# Antibody substitutions against a Shewanella metal-binding protein

The target is a metal-binding protein from Shewanella, possibly a single domain of it. The site is a mostly helical surface with a short loop, and the binder is an antibody Fv.

Target sequence: MTQSVHGHQVMALMLAHGKPLTQDALVSLIAQTFGDSARFHTCSAQGLTAGELIRFLKQKGKFIETEQGLVTLQALICEH

Starting design: VH: QITLKESGPTLVKPTQTLTLTCTFSGFSLSTSIVAVSWIRQPPGKALEWLASIILNVGKIYNPSLKSRLTVTKDTSKNQVVLTMTNMDPVDTATYYCARTVSLRFDYWGQGTLVTVSS VL: DIQMTQSPSSLSTSVGDRVTITCRASQDVNNDLAWYQQKPGKAPKLLIYDSDNLQSGVASRFSGSGSGTDFTFTISSLQPEDVATYFCQQSDLFSYTFGQGTKLEIK

Structure prediction before any mutation:
Amino acid sequence: MTQSVHGHQVMALMLAHGKPLTQDALVSLIAQTFGDSARFHTCSAQGLTAGELIRFLKQKGKFIETEQGLVTLQALICEH
Amino acid sequence: QITLKESGPTLVKPTQTLTLTCTFSGFSLSTSIVAVSWIRQPPGKALEWLASIILNVGKIYNPSLKSRLTVTKDTSKNQVVLTMTNMDPVDTATYYCARTVSLRFDYWGQGTLVTVSS
Amino acid sequence: DIQMTQSPSSLSTSVGDRVTITCRASQDVNNDLAWYQQKPGKAPKLLIYDSDNLQSGVASRFSGSGSGTDFTFTISSLQPEDVATYFCQQSDLFSYTFGQGTKLEIK
Repeated sequence: MTQSVHGHQVMALMLAHGKPLTQDALVSLIAQTFGDSARFHTCSAQGLTAGELIRFLKQKGKFIETEQGLVTLQALICEH
Repeated sequence: QITLKESGPTLVKPTQTLTLTCTFSGFSLSTSIVAVSWIRQPPGKALEWLASIILNVGKIYNPSLKSRLTVTKDTSKNQVVLTMTNMDPVDTATYYCARTVSLRFDYWGQGTLVTVSS
Repeated sequence: DIQMTQSPSSLSTSVGDRVTITCRASQDVNNDLAWYQQKPGKAPKLLIYDSDNLQSGVASRFSGSGSGTDFTFTISSLQPEDVATYFCQQSDLFSYTFGQGTKLEIK
């Protein structure tokens, strides 16, 4: 319903997508999947927007930046 | 060997709710980044994607049909269930379930024709 | 909501001929495009994914190319078993849209 979405669910979505995503495309995919009004959390942050979540995960080294966009790895999901 | 099979009613009256079950084997939604999707094809027309269900993510629906669709899973039975409300004769189609990997449908069920008529 | 315009809608040609089918997307879909074969009364079969990657177990006479909005599917030398309808599918952002198909027949 209006439950907060964990950042690991966003990373799982990226893995299911399987290809690099620009930040705009990732924001759109997140909104399409979880809803425009969704809020996000991590172990240490709550109440994030999609954009804030992406910045947070990027700062924590959860993404690999490529010329075609952002990717993540299964191994990065299991780290805190 | 990966297989999928659709089951459910073949005749539905207008306004009724359609419930279809996809039973699959050779893969599991509990151990991989693999999704199951529902796609339909009206006779003689293009395929239309309906919904996908992805472990640890949830469900993604075709926006034009989202208000009428629900997809659920039973991981222990290797089943995915599609529910579509308020059926209309234009919804007459062959309904497929398919395994989805990285934006493509690599294995398909045989499909089931659902006819919606009075 | 990305539309796929596929051409031609039907094609009749001879065994051994090169076949070319095109799809045009209404907006840029990068290389997120797949090609399928469907025989009458059967489910689709995936042939090409990511525009130009051949699916495992698919004959090498099938190929694809293109990116952005314009995509091409080619059968280098038509075989009798290739009689089918062929269609493309875009998949940008898990939003899947299919072309209406090209019905391929042998003369």

Binder residues are marked HC (heavy chain) or LC (light chain), and unmarked residues belong to the target. Numbering is sequential along each chain rather than by an antibody scheme. All structures and binding outcomes here are computed, not measured.

## Round 1: phenylalanine in place of HC Ile54

HC Ile54, in CDR-H2, only grazes Ala16. Does phenylalanine here make a better or a worse binder?

Result: A much worse binder is predicted, and the starting design remains the running best. No reliable pose emerges, so contacts cannot explain the loss, though the ring may be too bulky.

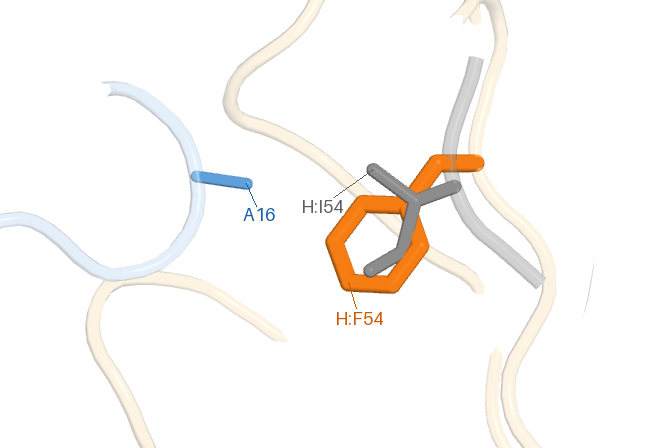
Phenylalanine (orange) in place of HC Ile54 (gray), with target Ala16 (blue). These views use one predicted model apiece and draw its polar contacts as dashes; the text follows the consensus of the predictions, so the two can differ.

## Round 2: glycine in place of HC Ile33 and HC Leu103

HC Ile33, in CDR-H1, brushes Leu15, Ala16 and Gln74, while HC Leu103, in CDR-H3, rests against His17 and Lys19. What is the expected outcome of glycine at both?

Result: Probably greatly diminished binding. The variant cannot be placed with confidence. Lost nonpolar surface or floppier loops could be responsible, at either position.

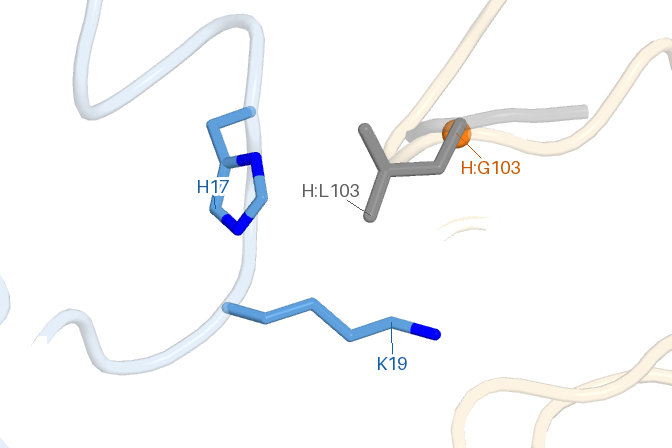
Glycine in place of HC Leu103, with target His17 and Lys19.

## Round 3: tyrosine in place of HC Ile33, isoleucine in place of HC Gly58

HC Ile33 skims Leu15, Ala16 and Gln74, and HC Gly58, in CDR-H2, has no lasting contact. Are tyrosine and isoleucine, respectively, likely to strengthen binding?

Result: Yes, stronger binding is predicted, and both enter the running best. The tyrosine lies against Ala12, Leu15, Gln74 and Ile77, and the isoleucine meets Gln9. Both plausibly fill empty space, though this round cannot divide the credit.

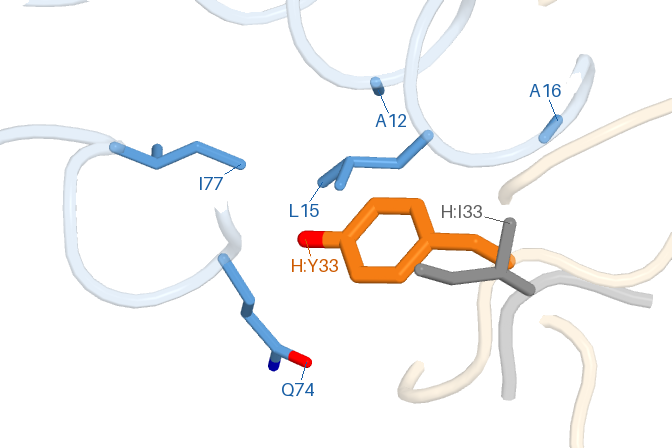
Tyrosine in place of HC Ile33, with target Ala12, Leu15, Ala16, Gln74 and Ile77.

## Round 4: phenylalanine in place of HC Ile60, tyrosine in place of LC Asp32

HC Ile60, in CDR-H2, grazes Leu13 and Thr33. LC Asp32, in CDR-L1, sits against Lys19 in a salt bridge. Is a variant with these two aromatics expected to keep, gain or lose binding?

Result: It is expected to keep it, and neither substitution is retained. The phenylalanine contacts Leu13, Leu29 and Thr33. The tyrosine touches Lys19 without a salt bridge, and HC Arg104 now brings a like charge near that lysine. Added packing may offset poorer electrostatics.

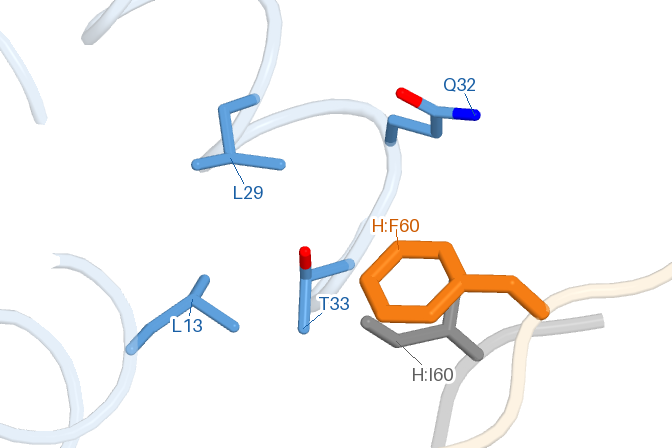
Phenylalanine in place of HC Ile60, with target Leu13, Leu29, Gln32 and Thr33.

## Round 5: tryptophan in place of HC Leu55, leucine in place of HC Ser102

HC Leu55, in CDR-H2, rests on Ala12, and HC Ser102, in CDR-H3, brushes Ala16, His17 and Gly18. How is binding affected by enlarging them to tryptophan and leucine?

Result: Positively, by prediction, and both join the running best. The tryptophan covers His8, Gln9 and Ala12, while the leucine makes only glancing contacts. HC Val57 gains Gln9, and LC Leu93 loses Leu29. A broad ring against the helix could explain the gain, but neither substitution is tested alone.

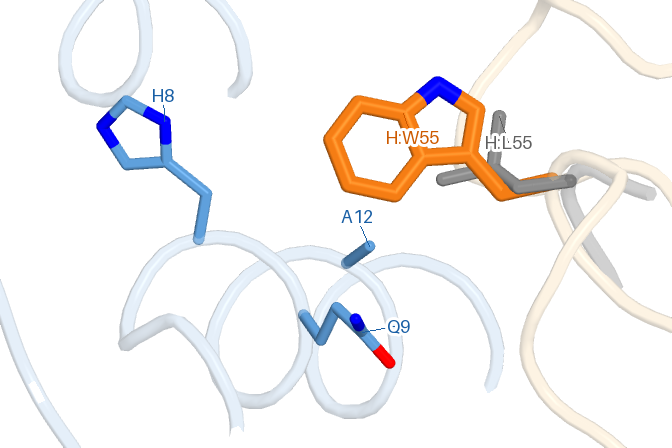
Tryptophan in place of HC Leu55, with target His8, Gln9 and Ala12.

## Round 6: glycine in place of HC Ile58

HC Ile58 now nestles against Gln9, Leu13 and Phe34. Would returning to glycine improve on the running best?

Result: No, a large setback is predicted. Glycine merely grazes Thr33. HC Ile54 loses Ala16 and HC Trp55 loses His8 and Gln9, although HC Val57 and HC Leu103 gain contacts. The isoleucine seems both to supply packing and to hold its loop in position.

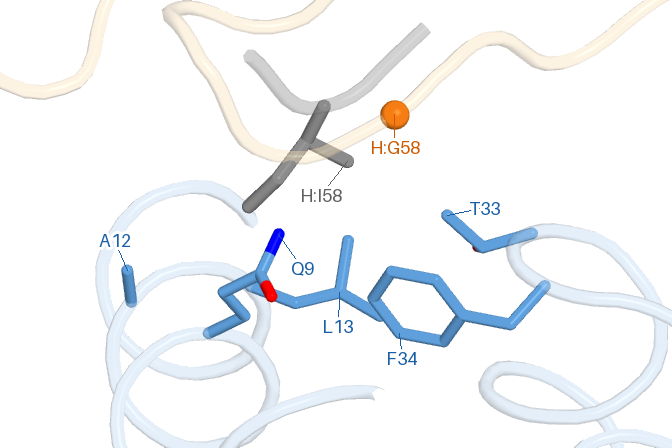
Glycine in place of HC Ile58, with target Gln9, Ala12, Leu13, Thr33 and Phe34.

## Round 7: valine in place of HC Leu103, glutamate in place of LC Asp32

HC Leu103 leans on His17, and LC Asp32 forms its salt bridge with Lys19. Do valine and glutamate make a better or a worse binder?

Result: A worse binder is predicted, so both are dropped. Valine scarcely reaches Ala16 and His17, and glutamate touches Lys19 without the salt bridge. Each preserves the original chemistry, which suggests that length matters at one or both positions.

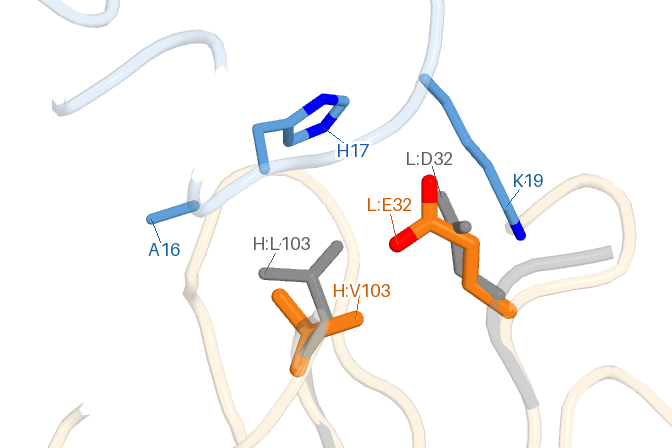
Valine in place of HC Leu103 and glutamate in place of LC Asp32, with target Ala16, His17 and Lys19.

## Round 8: threonine in place of HC Leu103

HC Leu103 sits against His17. What is the expected outcome of threonine here, with no other substitution?

Result: Probably sharply diminished binding, so leucine stays. Threonine only brushes Ala16 and His17. It is presumably too short, and perhaps too polar, to cover the histidine ring.

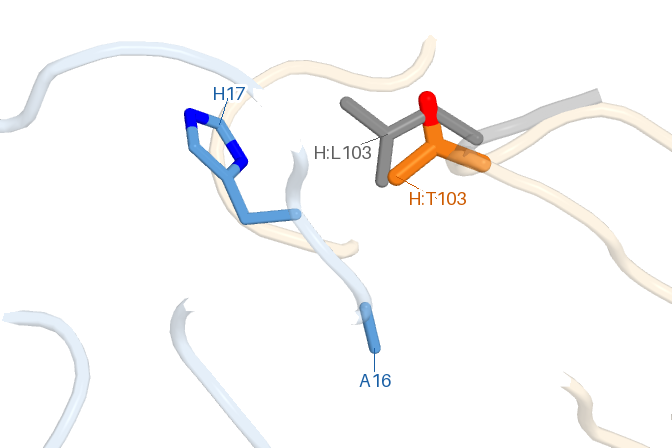
Threonine in place of HC Leu103, with target Ala16 and His17.

## Round 9: isoleucine in place of HC Ser32, lysine in place of LC Asp50

HC Ser32, in CDR-H1, contacts Ala12, and LC Asp50, in CDR-L2, makes another salt bridge with Lys19. Are isoleucine and lysine likely to strengthen binding?

Result: No, they are predicted to weaken it greatly, and neither is kept. The isoleucine reaches Ala12, Leu15, Gln74 and Ile77, but the new lysine only skims Gly18. The salt bridge disappears, as does the hydrogen bond from LC Asn31 to Lys19. Reversing the charge beside Lys19 is the likelier cause, though it is not isolated.

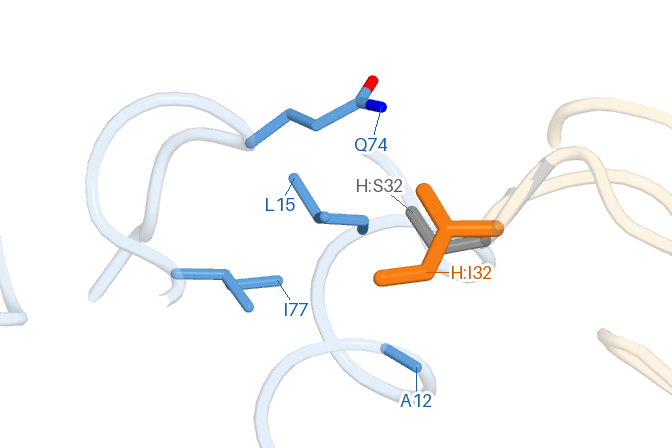
Isoleucine in place of HC Ser32, with target Ala12, Leu15, Gln74 and Ile77.

## Round 10: methionine in place of HC Ser32

HC Ser32 rests against Ala12 alone. How is binding affected by methionine here?

Result: Positively, as modelled, and this variant becomes the running best. Methionine keeps Ala12 and adds Leu15 and Ile77, so its flexible chain probably buries a nonpolar patch beyond serine's reach. Isoleucine reaches that patch too, which casts further suspicion on the lysine in round 9.

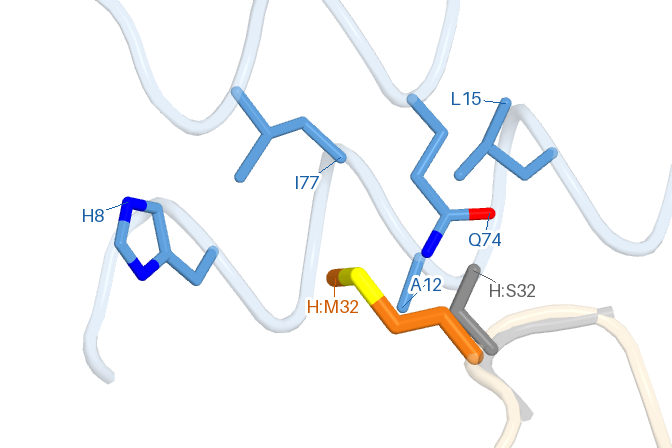
Methionine in place of HC Ser32, with target His8, Ala12, Leu15, Gln74 and Ile77.

## Round 11: valine in place of HC Ile58, alanine in place of LC Leu93

HC Ile58 contacts Gln9 and Phe34, and LC Leu93, in CDR-L3, makes a backbone hydrogen bond to Gln32. Would trimming them to valine and alanine improve on the running best?

Result: No, a setback is predicted. Valine keeps both partners, while alanine loses the hydrogen bond and grazes His17 and Leu29. Alanine has the same backbone groups, so the loop may have shifted, but either substitution could contribute.

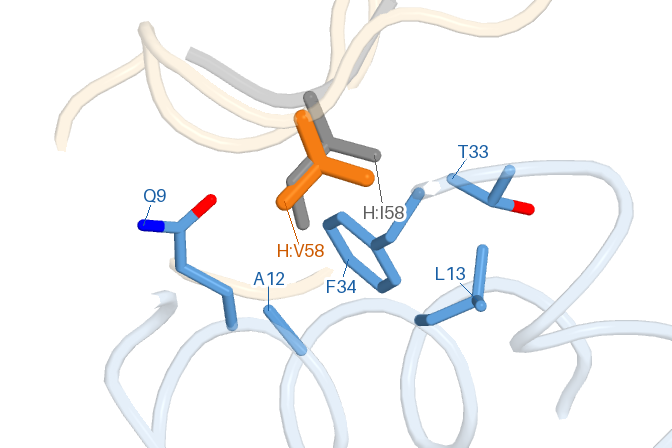
Valine in place of HC Ile58, with target Gln9, Ala12, Leu13, Thr33 and Phe34.

## Round 12: methionine in place of HC Leu103

HC Leu103 still leans on His17. Is the methionine variant expected to keep, gain or lose binding?

Result: It is expected to keep it, and the running best is unchanged. Methionine also lies against His17, suggesting that a nonpolar side chain with enough reach suffices.

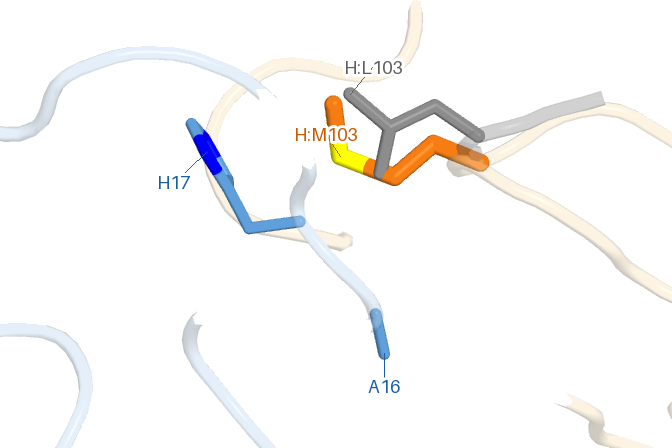
Methionine in place of HC Leu103, with target Ala16 and His17.

## Round 13: threonine in place of HC Ile58, histidine in place of HC Leu103

HC Ile58 meets Gln9 and Phe34, and HC Leu103 meets His17. Do the more polar threonine and histidine make a better or a worse binder?

Result: A far worse binder is predicted, and both are discarded. Threonine keeps only Phe34. The histidine touches His17 and hydrogen-bonds to its side chain and backbone, while LC Asp32 loses its packing against Lys19. The new bonds apparently cannot repay the lost packing and the cost of burying polar groups, though the blame cannot be divided.

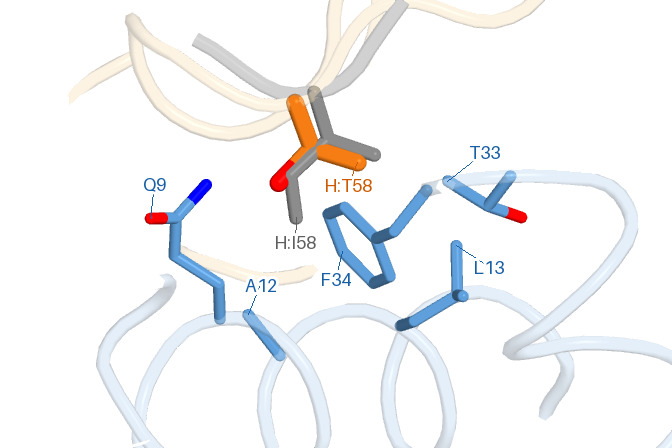
Threonine in place of HC Ile58, with target Gln9, Ala12, Leu13, Thr33 and Phe34.

## Round 14: glycine in place of HC Ile58, with HC Met32 present

HC Ile58 rests against Gln9 and Phe34. What is the expected outcome of glycine here, now that the running best carries HC Met32?

Result: Probably greatly diminished binding again, so isoleucine stays. Glycine just brushes Thr33, and HC Met32 loses Ala12, Leu15 and Ile77. HC Tyr33 gains a hydrogen bond to Gln74 and LC Leu93 meets Ala25, evidently without compensating. The isoleucine seems to help seat the wider interface.

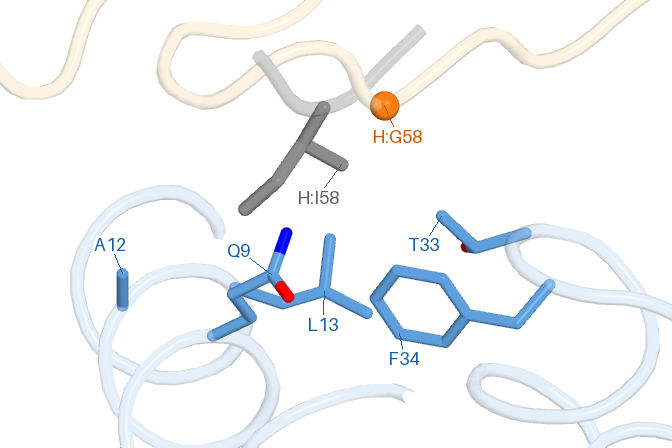
Glycine in place of HC Ile58, with target Gln9, Ala12, Leu13, Thr33 and Phe34.

## Round 15: leucine in place of LC Phe94

LC Phe94, in CDR-L3, sits among Leu13, Ala16, His17 and Leu29. Is leucine likely to strengthen binding?

Result: No, it is predicted to be neutral and is not adopted. Leucine keeps all but Leu13, which HC Ile58 picks up. HC Leu103 gains Lys19 and LC Leu93 gains Leu29, so other residues may make up for the missing ring.

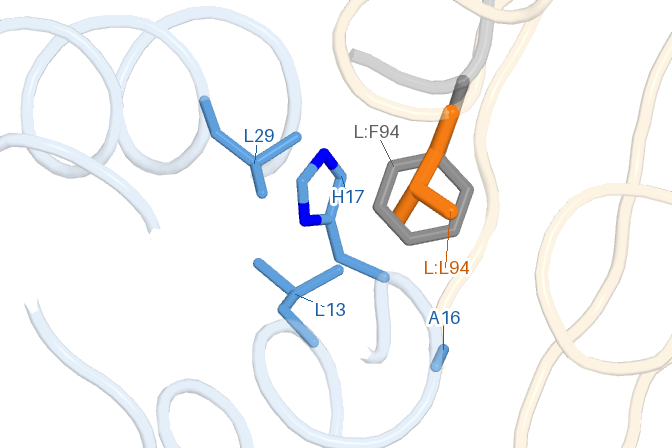
Leucine in place of LC Phe94, with target Leu13, Ala16, His17 and Leu29.

## The overall best design

The best design comes from round 10. It carries HC Met32, HC Tyr33, HC Trp55, HC Ile58 and HC Leu102, with the light chain unchanged. It is predicted to bind far better than the start, and its modelled interface is moderately confident.

Final design: VH: QITLKESGPTLVKPTQTLTLTCTFSGFSLSTMYVAVSWIRQPPGKALEWLASIIWNVIKIYNPSLKSRLTVTKDTSKNQVVLTMTNMDPVDTATYYCARTVLLRFDYWGQGTLVTVSS VL: DIQMTQSPSSLSTSVGDRVTITCRASQDVNNDLAWYQQKPGKAPKLLIYDSDNLQSGVASRFSGSGSGTDFTFTISSLQPEDVATYFCQQSDLFSYTFGQGTKLEIK

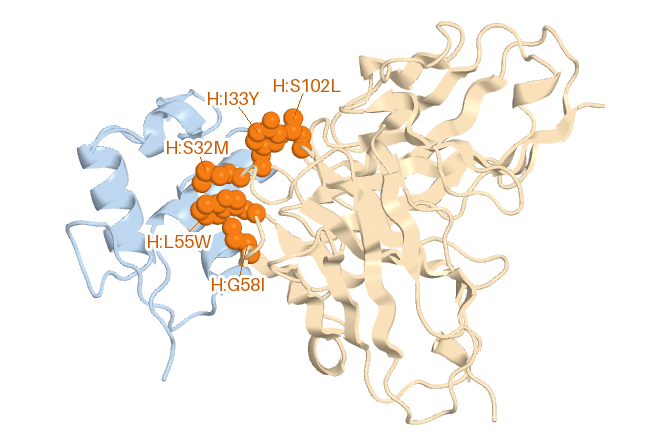
The final complex, with the target pale blue, the binder pale orange and the side chains that differ from the start as orange spheres.

## What this target wants from a binder

The predictions favor large, mostly nonpolar side chains against the target's helices. The clearest cases are HC Ile58 on Gln9 and Phe34, and HC Met32 on Ala12, Leu15 and Ile77. HC Tyr33 and HC Trp55 add aromatic cover, though each arrives with another substitution. His17 is best met by leucine or methionine at HC 103, while LC 94 accepts phenylalanine or leucine.

Around Lys19, the predictions favor keeping the salt bridges from LC Asp32 and LC Asp50 and the hydrogen bond from LC Asn31. They argue against phenylalanine at HC 54, glycine at HC 58 and threonine at HC 103. Less directly, paired substitutions also warn against other short or polar side chains at HC 58 and HC 103, and against positive charge at LC 50.